# A minibinder along the strands of a DUF4625 protein

The starting design was a 73-residue minibinder set against a DUF4625 domain-containing protein from Bacteroidota. All structures and outcomes described here were computed, and none was measured experimentally.

Target sequence: MKNYLLAFSFLALLAGCNKDKFQTAPQLTLLEAGNLEVPYGGALRLRLEFTDKEGDVDDTLFIRRVRINQRSTPTVRDSLKIKVPDFPDRNKGEIVLDLTYQNYLISSAAPLNVPNTNPPVKESDSLIYKFVLKDKAGNKSDTLVVNGIVVQRR

Starting binder: EEVEVEIEDDDDDGSYSIREPLNVTVRYYDDDDDGVDYTVRARVPVYFATNEEGRREMREIFEESEDDDDVFQ

A model of the two together, with the target as the first chain:
């Protein structure tokens, strides 16, 4: 019960320091995804909506790709970051990512055969992508998760 | 309005390695108008974690335990 009183006091202090005007944590949501069943050689477009009240020049988009193929233990395939281009005096917009087949959608290893197929059928790559946007002050968005991505292999 | 840029990051600390640039489009909204005000198209360097320090940063960012990364047994 005392935790509510302490939290209320901290919140009041932060409001008095104009935190809502200068250091709001960034927000990140999924506006649109392309076809999550990606054909061989295809790409996946993700359209993310963001806010960044401070307009920091060094916003970083952190990206984690997890491969969850049926025939393997889930693995972290990539842990990536990129510096997001910014524009002064703007605090809301969209980030559009075009994830190309070779570099972002398939694994470098050859695909496994699906058992009991003749001729052999290759297992698709199944992916989860996770995103976090972090501003220069160290505030970060909630984790945005995009699941259900299936990438055809040959 | 549309701007094309190539982004380079000078903050490389060795915990990450650079891969082929990613094409990123950022569309900024007008403060008083819900239309797109600026479009920035950039080729941004992609940094992926290469050592334990970089992987630790990623776990901190995604609020994950060490077990989530431990698929190598």
């Amino acid at each position: 019960m005392k935790n509510y009183l302490l939290a209320f006091s901290f919140l009041a202090l932060l409001a008095g320091c104009n935190k809502d005007k200068f250091q709001t944590a960034p927000q990140l949501t999924l506006l649109e995804a392309g076809n999550l069943e990606v054909p061989y050689g295809g790409a996946l477009r993700l359209r993310l909506e963001f806010t960044d009240k401070e307009g920091d020049v060094d916003d970083t988009l952190f990206i984690r790709r997890v491969r969850i193929n049926q025939r393997s233990t889930p693995t972290v395939r990539d842990s990536l970051k990129i510096k997001v281009p910014d524009f002064p005096d703007r605090n809301k917009g969209e980030i559009v990512l075009d994830l190309t087949y070779q570099n972002y959608l398939i694994s470098s290893a050859a695909p496994l055969n699906v058992p009991n197929t003749n001729p052999p059928v290759k297992e698709s790559d199944s992916l989860i992508y996770k995103f976090v946007l972090k501003d220069k002050a160290g505030n970060k968005s909630d984790t945005l998760v995009v699941n259900g991505i299936v990438v055809q292999r040959r | 309005e549309e701007v094309e840029v190539e982004i380079e990051d000078d903050d490389d600390d060795g915990s990450y390695s650079i891969r082929e640039p990613l094409n990123v489009t950022v569309r900024y909204y007008d403060d008083d108008d819900d239309g797109v005000d600026y479009t920035v198209r950039a080729r941004v360097p992609v940094y992926f974690a290469t050592n334990e320090e970089g992987r630790r940063e990623m776990r901190e960012i995604f609020e994950e335990s060490e077990d989530d990364d431990d698929v190598f047994q």

Target residues are marked as such below; all others belong to the binder. The binder's third strand paired with the backbone of target K92, E94 and V96, and its fifth with target S79 and K81. Its helix laid M58, I61 and F62 against a patch around the target's own F62, and an acidic tail followed. Each candidate was made from the best design so far, the incumbent, and compared with it.

## The acidic tail

Q73→E, compared with the incumbent, was predicted to preserve affinity. The glutamine had no stable partner, and the glutamate only grazed target V76 and R77. Like every tie, this left the incumbent in place.

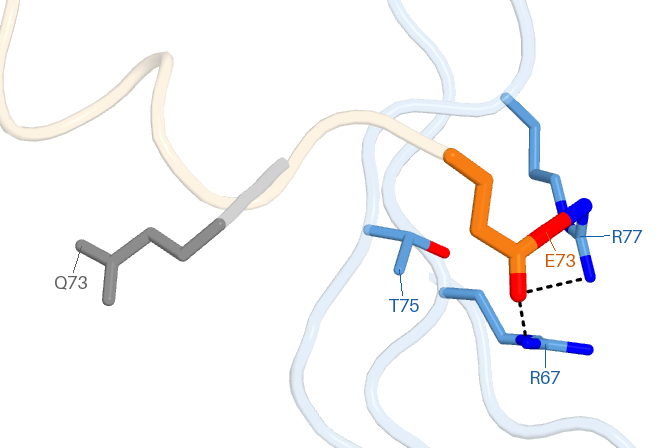
Q73→E near target R67, T75 and R77, with the old binder overlaid on the new pose, the old side chain gray, the new one orange and target residues blue. These views use one predicted model apiece and draw its polar contacts as dashes; the text follows the consensus of the predictions, so the two can differ.

The E64→D substitution seemed to do nothing in the model. The shorter acid kept the salt bridge to target R64 but lost the one to target K130, suggesting that the latter was dispensable.

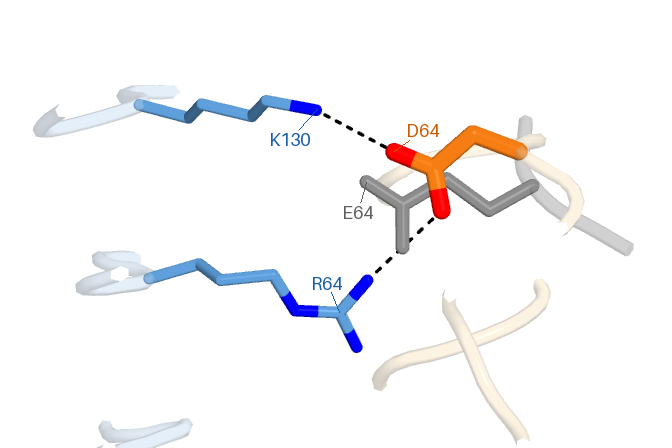
E64→D beside target R64 and K130.

## The helix and the paired strands

For Y29→W + Y38→L + Y47→D + F62→Y, predicted affinity was far lower than the incumbent's. Positions 29 and 47 kept their backbone pairing, but W29 lost a hydrogen bond to target E94, and L38 lost touch with target R90. Y62 hydrogen-bonded to the target backbone while giving up contact with target I63 and F131. A hydroxyl may be costly in that largely nonpolar site, though its effect was not isolated.

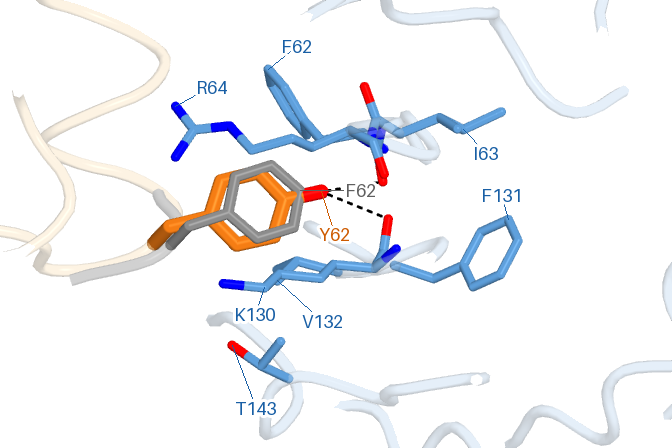
F62→Y among target F62, I63, R64, K130, F131 and V132.

With R27→Q + A42→T + E60→Q + F62→I applied, binding was expected to weaken. Q27 lost the salt bridge to target E94, Q60 lost a backbone hydrogen bond to target K140, and T42 still met target P85. Of the phenylalanine's broad footprint, I62 retained only target R64 and V132, so a smaller, branched side chain probably filled the site poorly.

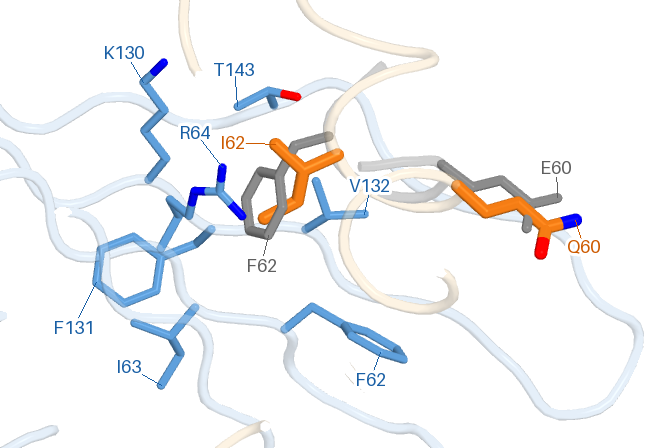
F62→I + E60→Q with target F62, R64, K130 and V132.

Introducing V24→L + Y38→E + Y47→I + V71→Q weakened modelled binding. L24 extended its reach from target L97 to target I82 and I95, and I47 stayed paired, but Q71 let go of target T75. E38 traded aromatic contact with target F87 and R90 for a salt bridge to that arginine, possibly a poor exchange.

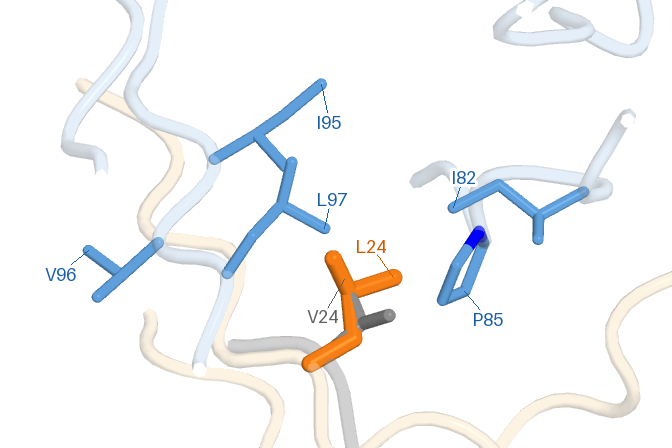
V24→L among target I82, P85, I95 and L97.

Y16→L + L22→V + D37→E + Y38→L was predicted to reduce affinity relative to the incumbent. V22 still touched target Y104, and E37 still bridged to target R90. However, L16 no longer reached target K81, nor L38 target R90. Aromatic rings can lie along long basic side chains, and leucine may have been too short to take over.

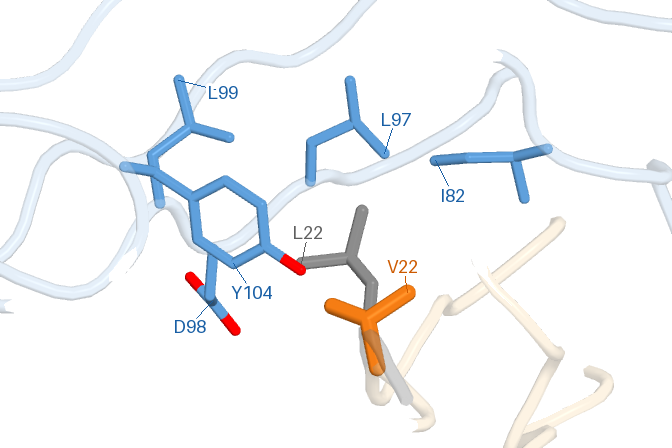
L22→V near target I82, L97, L99 and Y104.

## The loops and strand edges

The D31→P + F48→R + F72→Y + Q73→E candidate seemed to help predicted binding, and it became the incumbent. D31 had only brushed target D89 and N91, whereas P31 rested against target R90. R48 kept the phenylalanine's contact with target L80 and added a salt bridge to target D78, as arginine's long stem and charged tip allow. In the previously unattached end of the tail, Y72 met target R77, and E73 bridged to target R67 and R77. No substitution could take sole credit, and Q73→E alone had been neutral.

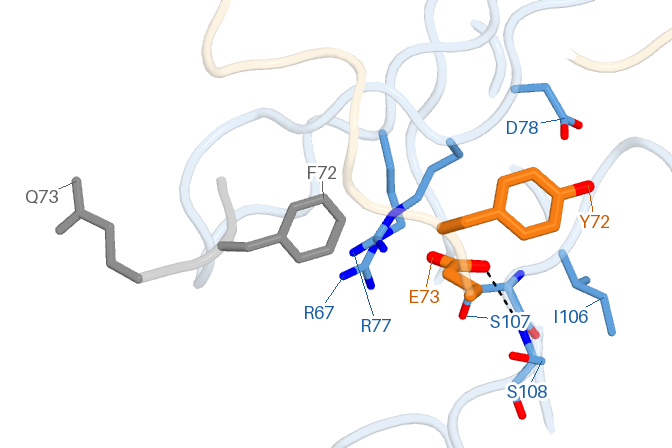
Q73→E + F72→Y near target R67, R77 and D78, with the old binder overlaid on the new pose.

The T25→I candidate's computed affinity was about the same as the new incumbent's. Both residues bonded to target V96 through the backbone, which probably left the side chain little to do.

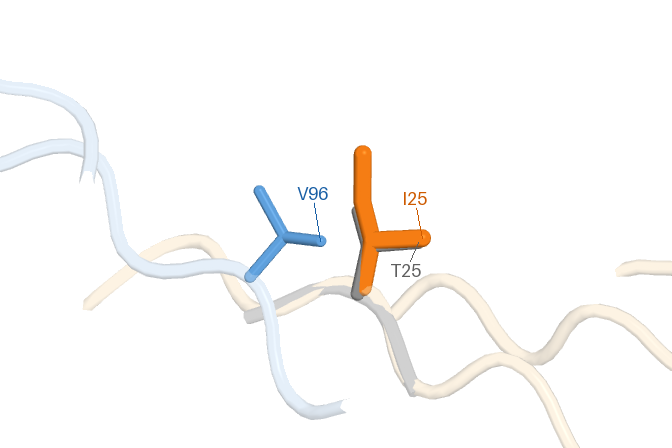
T25→I opposite target V96.

With V24→I + R27→N + V71→A + E73→P applied, binding was expected to persist largely unchanged. I24 added contact with target I82. N27 replaced the salt bridge to target E94 with a hydrogen bond and removed a positive charge near target R47. A71 lost its faint contacts, and P73 lost the glutamate's salt bridges. Either gains offset losses or those bridges mattered little.

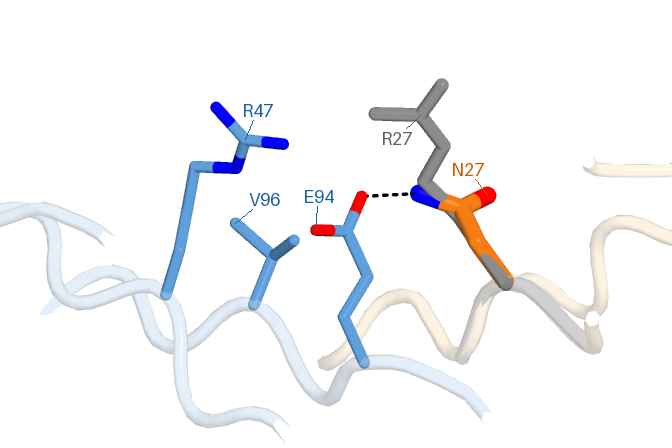
R27→N beside target R47, E94 and V96.

Introducing Y72→F left modelled binding about the same. The ring shifted from target R77 to target V76, so the hydroxyl appeared unnecessary, although the incumbent kept Y72.

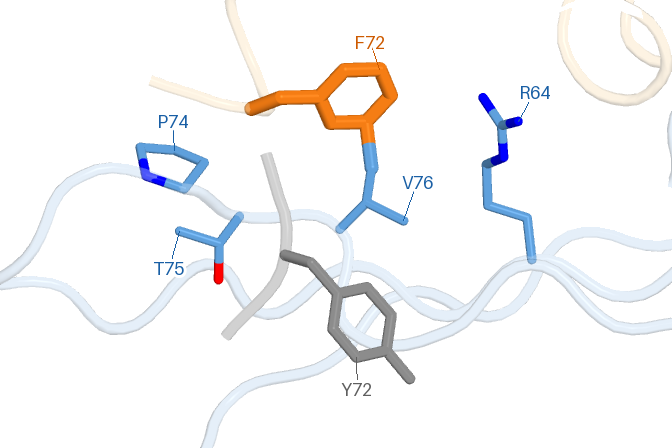
Y72→F near target P74, T75 and V76, with the old binder overlaid on the new pose.

## The helix face and the tail

R48→E + M58→R + F62→Y + D68→S was predicted to reduce affinity sharply. E48 put an acid beside target D78, where there had been a salt bridge. R58 put a positive charge near target R64 and lost methionine's contacts with target F62, L80 and K81. Y62 covered less of the target than phenylalanine had, while position 68 remained unengaged. Charge repulsion plausibly compounded a looser helix fit.

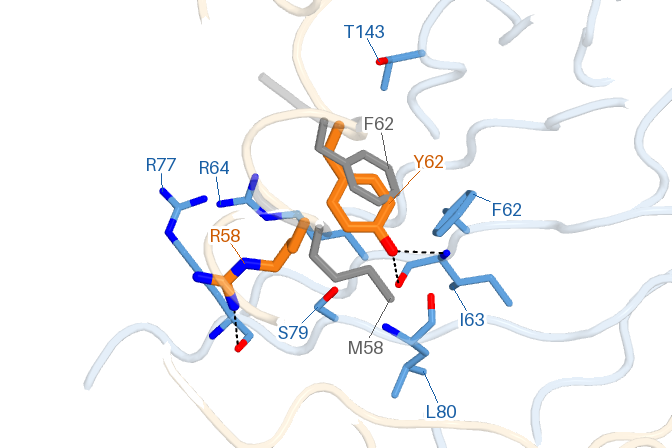
F62→Y + M58→R among target F62, I63, R64, S79 and L80.

The Y47→I + E57→Y + V71→D + E73→Q candidate seemed to hurt in the prediction. I47 stayed paired and D71 stayed peripheral. Y57 exchanged a salt bridge to target K81 for a hydrogen bond to target K134, and Q73 lost the bridges to target R67 and R77. Weaker charge pairing may have contributed, but V26 and Y28 also came away from target F50.

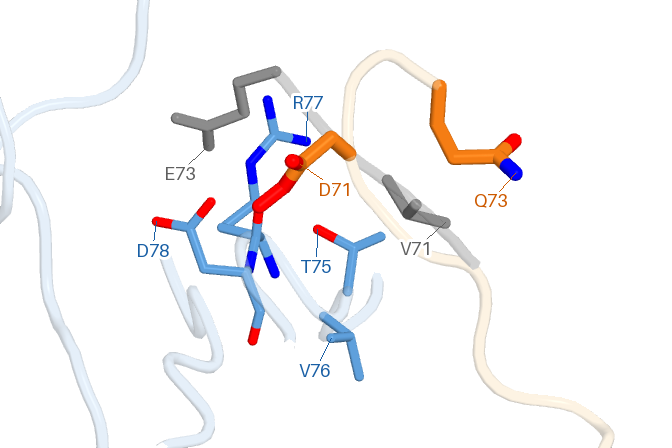
E73→Q + V71→D near target T75, V76 and R77, with the old binder overlaid on the new pose.

For M58→K + E63→K + V71→I + E73→K, predicted affinity was lower than the incumbent's. I71 gained backbone pairing with target R77, but K58 retained only target S79 from methionine's footprint. K63 lost the bridge to target K140, and K73 left target R67 and R77 for target P74 and S108. Lysines were probably a poor match for this already basic surface.

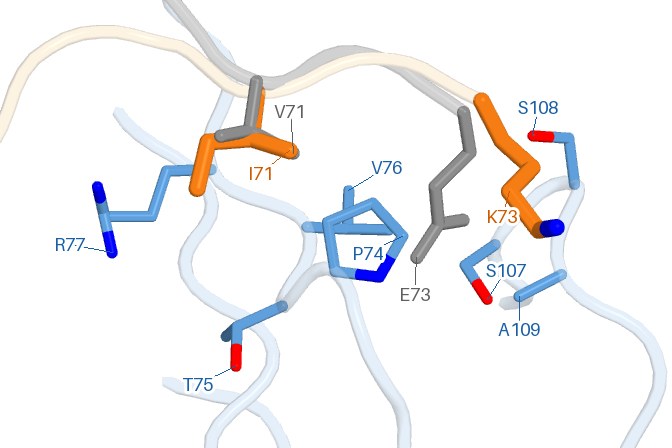
E73→K + V71→I near target P74, T75, R77 and S108.

## The third strand and the helix end

With Y16→E + Y28→N + I61→Q + F62→T applied, binding was expected to weaken greatly. Y28 had lain against target F50, D86, F87 and R90 while hydrogen-bonding to the nearby backbone. N28 reached only target P88 and R90. E16 lost target K81, Q61 lost target V132 and K134, and T62 covered less of the helix site. Stripping large side chains from separate patches at once likely explained the size of the drop.

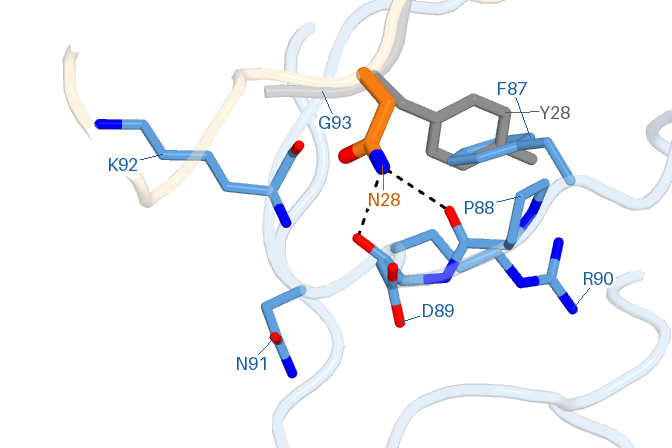
Y28→N beside target F87, P88 and R90.

Introducing R27→L left predicted binding about the same. Leucine kept the backbone pairing and side-chain contact with target E94. Losing the salt bridge there may have been balanced by relief of repulsion from target R47.

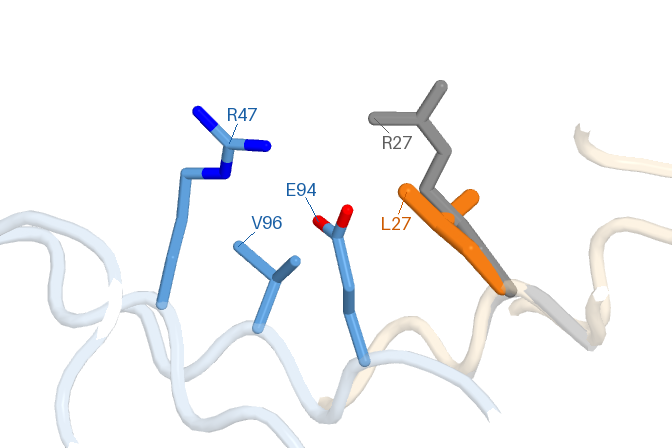
R27→L beside target R47, E94 and V96.

Y28→F + A49→L + E63→K + E64→S was predicted to reduce affinity. F28 kept the ring contacts but lost the hydrogen bonds to the backbone of target P85, D86 and F87. K63 and S64 forfeited salt bridges to target K140, R64 and K130. New contacts from L49 to target F62 and K81 apparently did not make up for these polar losses.

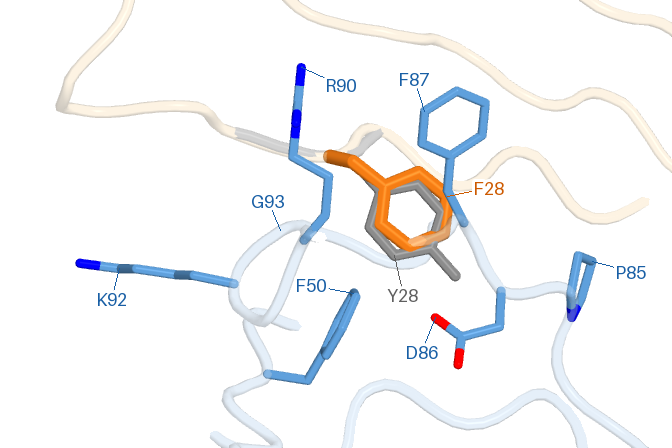
Y28→F among target F50, P85, D86, F87 and R90.

## The loop after the helix

The E64→Y substitution seemed to help modelled binding and was carried forward. In place of salt bridges to target R64 and K130, the tyrosine lay against target R64 and hydrogen-bonded to it and to target S79. D68 and D69 gained backbone hydrogen bonds to target R64 and R77, respectively, although A49 lost its pairing with target S79. This gain came from a single substitution, perhaps because the ring helped seat the tail.

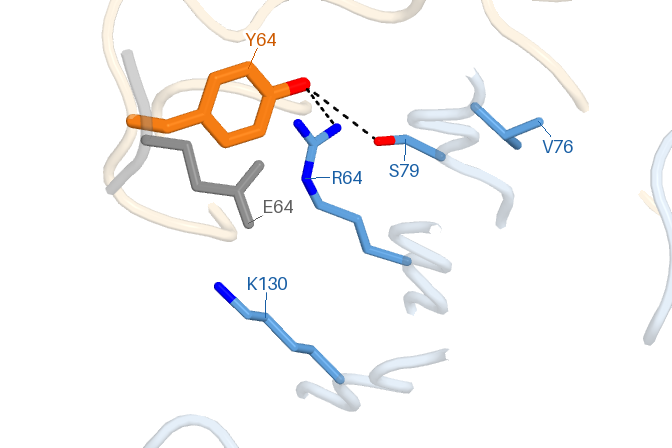
E64→Y among target R64, V76, S79 and K130.

For Y64→Q + D68→Y + Y72→N + E73→T, computed affinity was lower than the incumbent's. Positions 64, 72 and 73 all disengaged, giving up contacts that included target R64, D78 and R67, respectively. Y68 met target V66 and P74 but lost the backbone hydrogen bonds to target R64 and R77. A loosened tail was the likely cause.

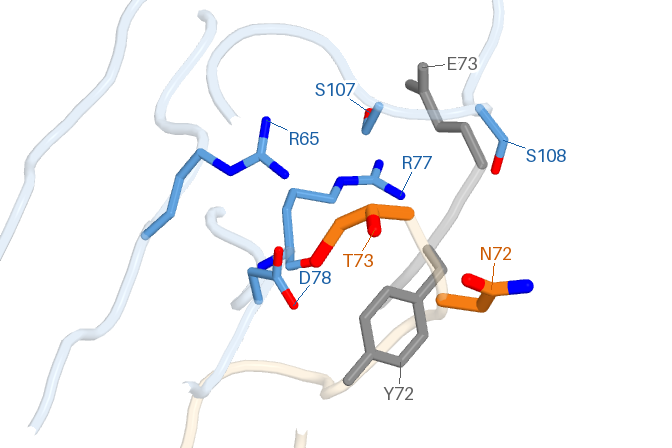
E73→T + Y72→N near target R77, D78, S107 and S108, with the old binder overlaid on the new pose.

## The whole interface

The best design overall carried D31→P + F48→R + E64→Y + F72→Y + Q73→E. It was predicted to bind better than the start, and its interface was modelled with confidence.

Final binder: EEVEVEIEDDDDDGSYSIREPLNVTVRYYDPDDDGVDYTVRARVPVYRATNEEGRREMREIFEYSEDDDDVYE

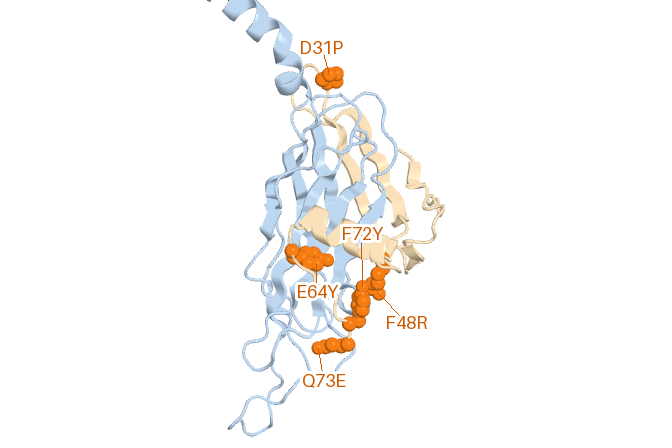
The final complex, with the target pale blue, the binder pale orange and side chains that differ from the start as orange spheres.

The predictions favored a binder that paired with both target strand edges and supported that pairing with large side chains. They favored tyrosine at 28, against target F50 and the loop around target F87, and a nonpolar helix face of M58, I61 and F62. They also favored arginine at 48 beside target D78, with acids at 57 and 63 facing target lysines. These preferences were inferred from grouped substitutions. The one isolated gain was tyrosine at 64, against target R64 and S79.

Positions 25 and 27 tolerated other side chains while their backbone pairing held, and 72 accepted either phenylalanine or tyrosine. Glutamate at 73 suited the nearby target arginines but appeared dispensable. The predictions argued against shrinking or hydroxylating F62, removing the rings at 16, 28 or 38, placing an acid at 48, and bringing positive charge to 58, 63 or 73.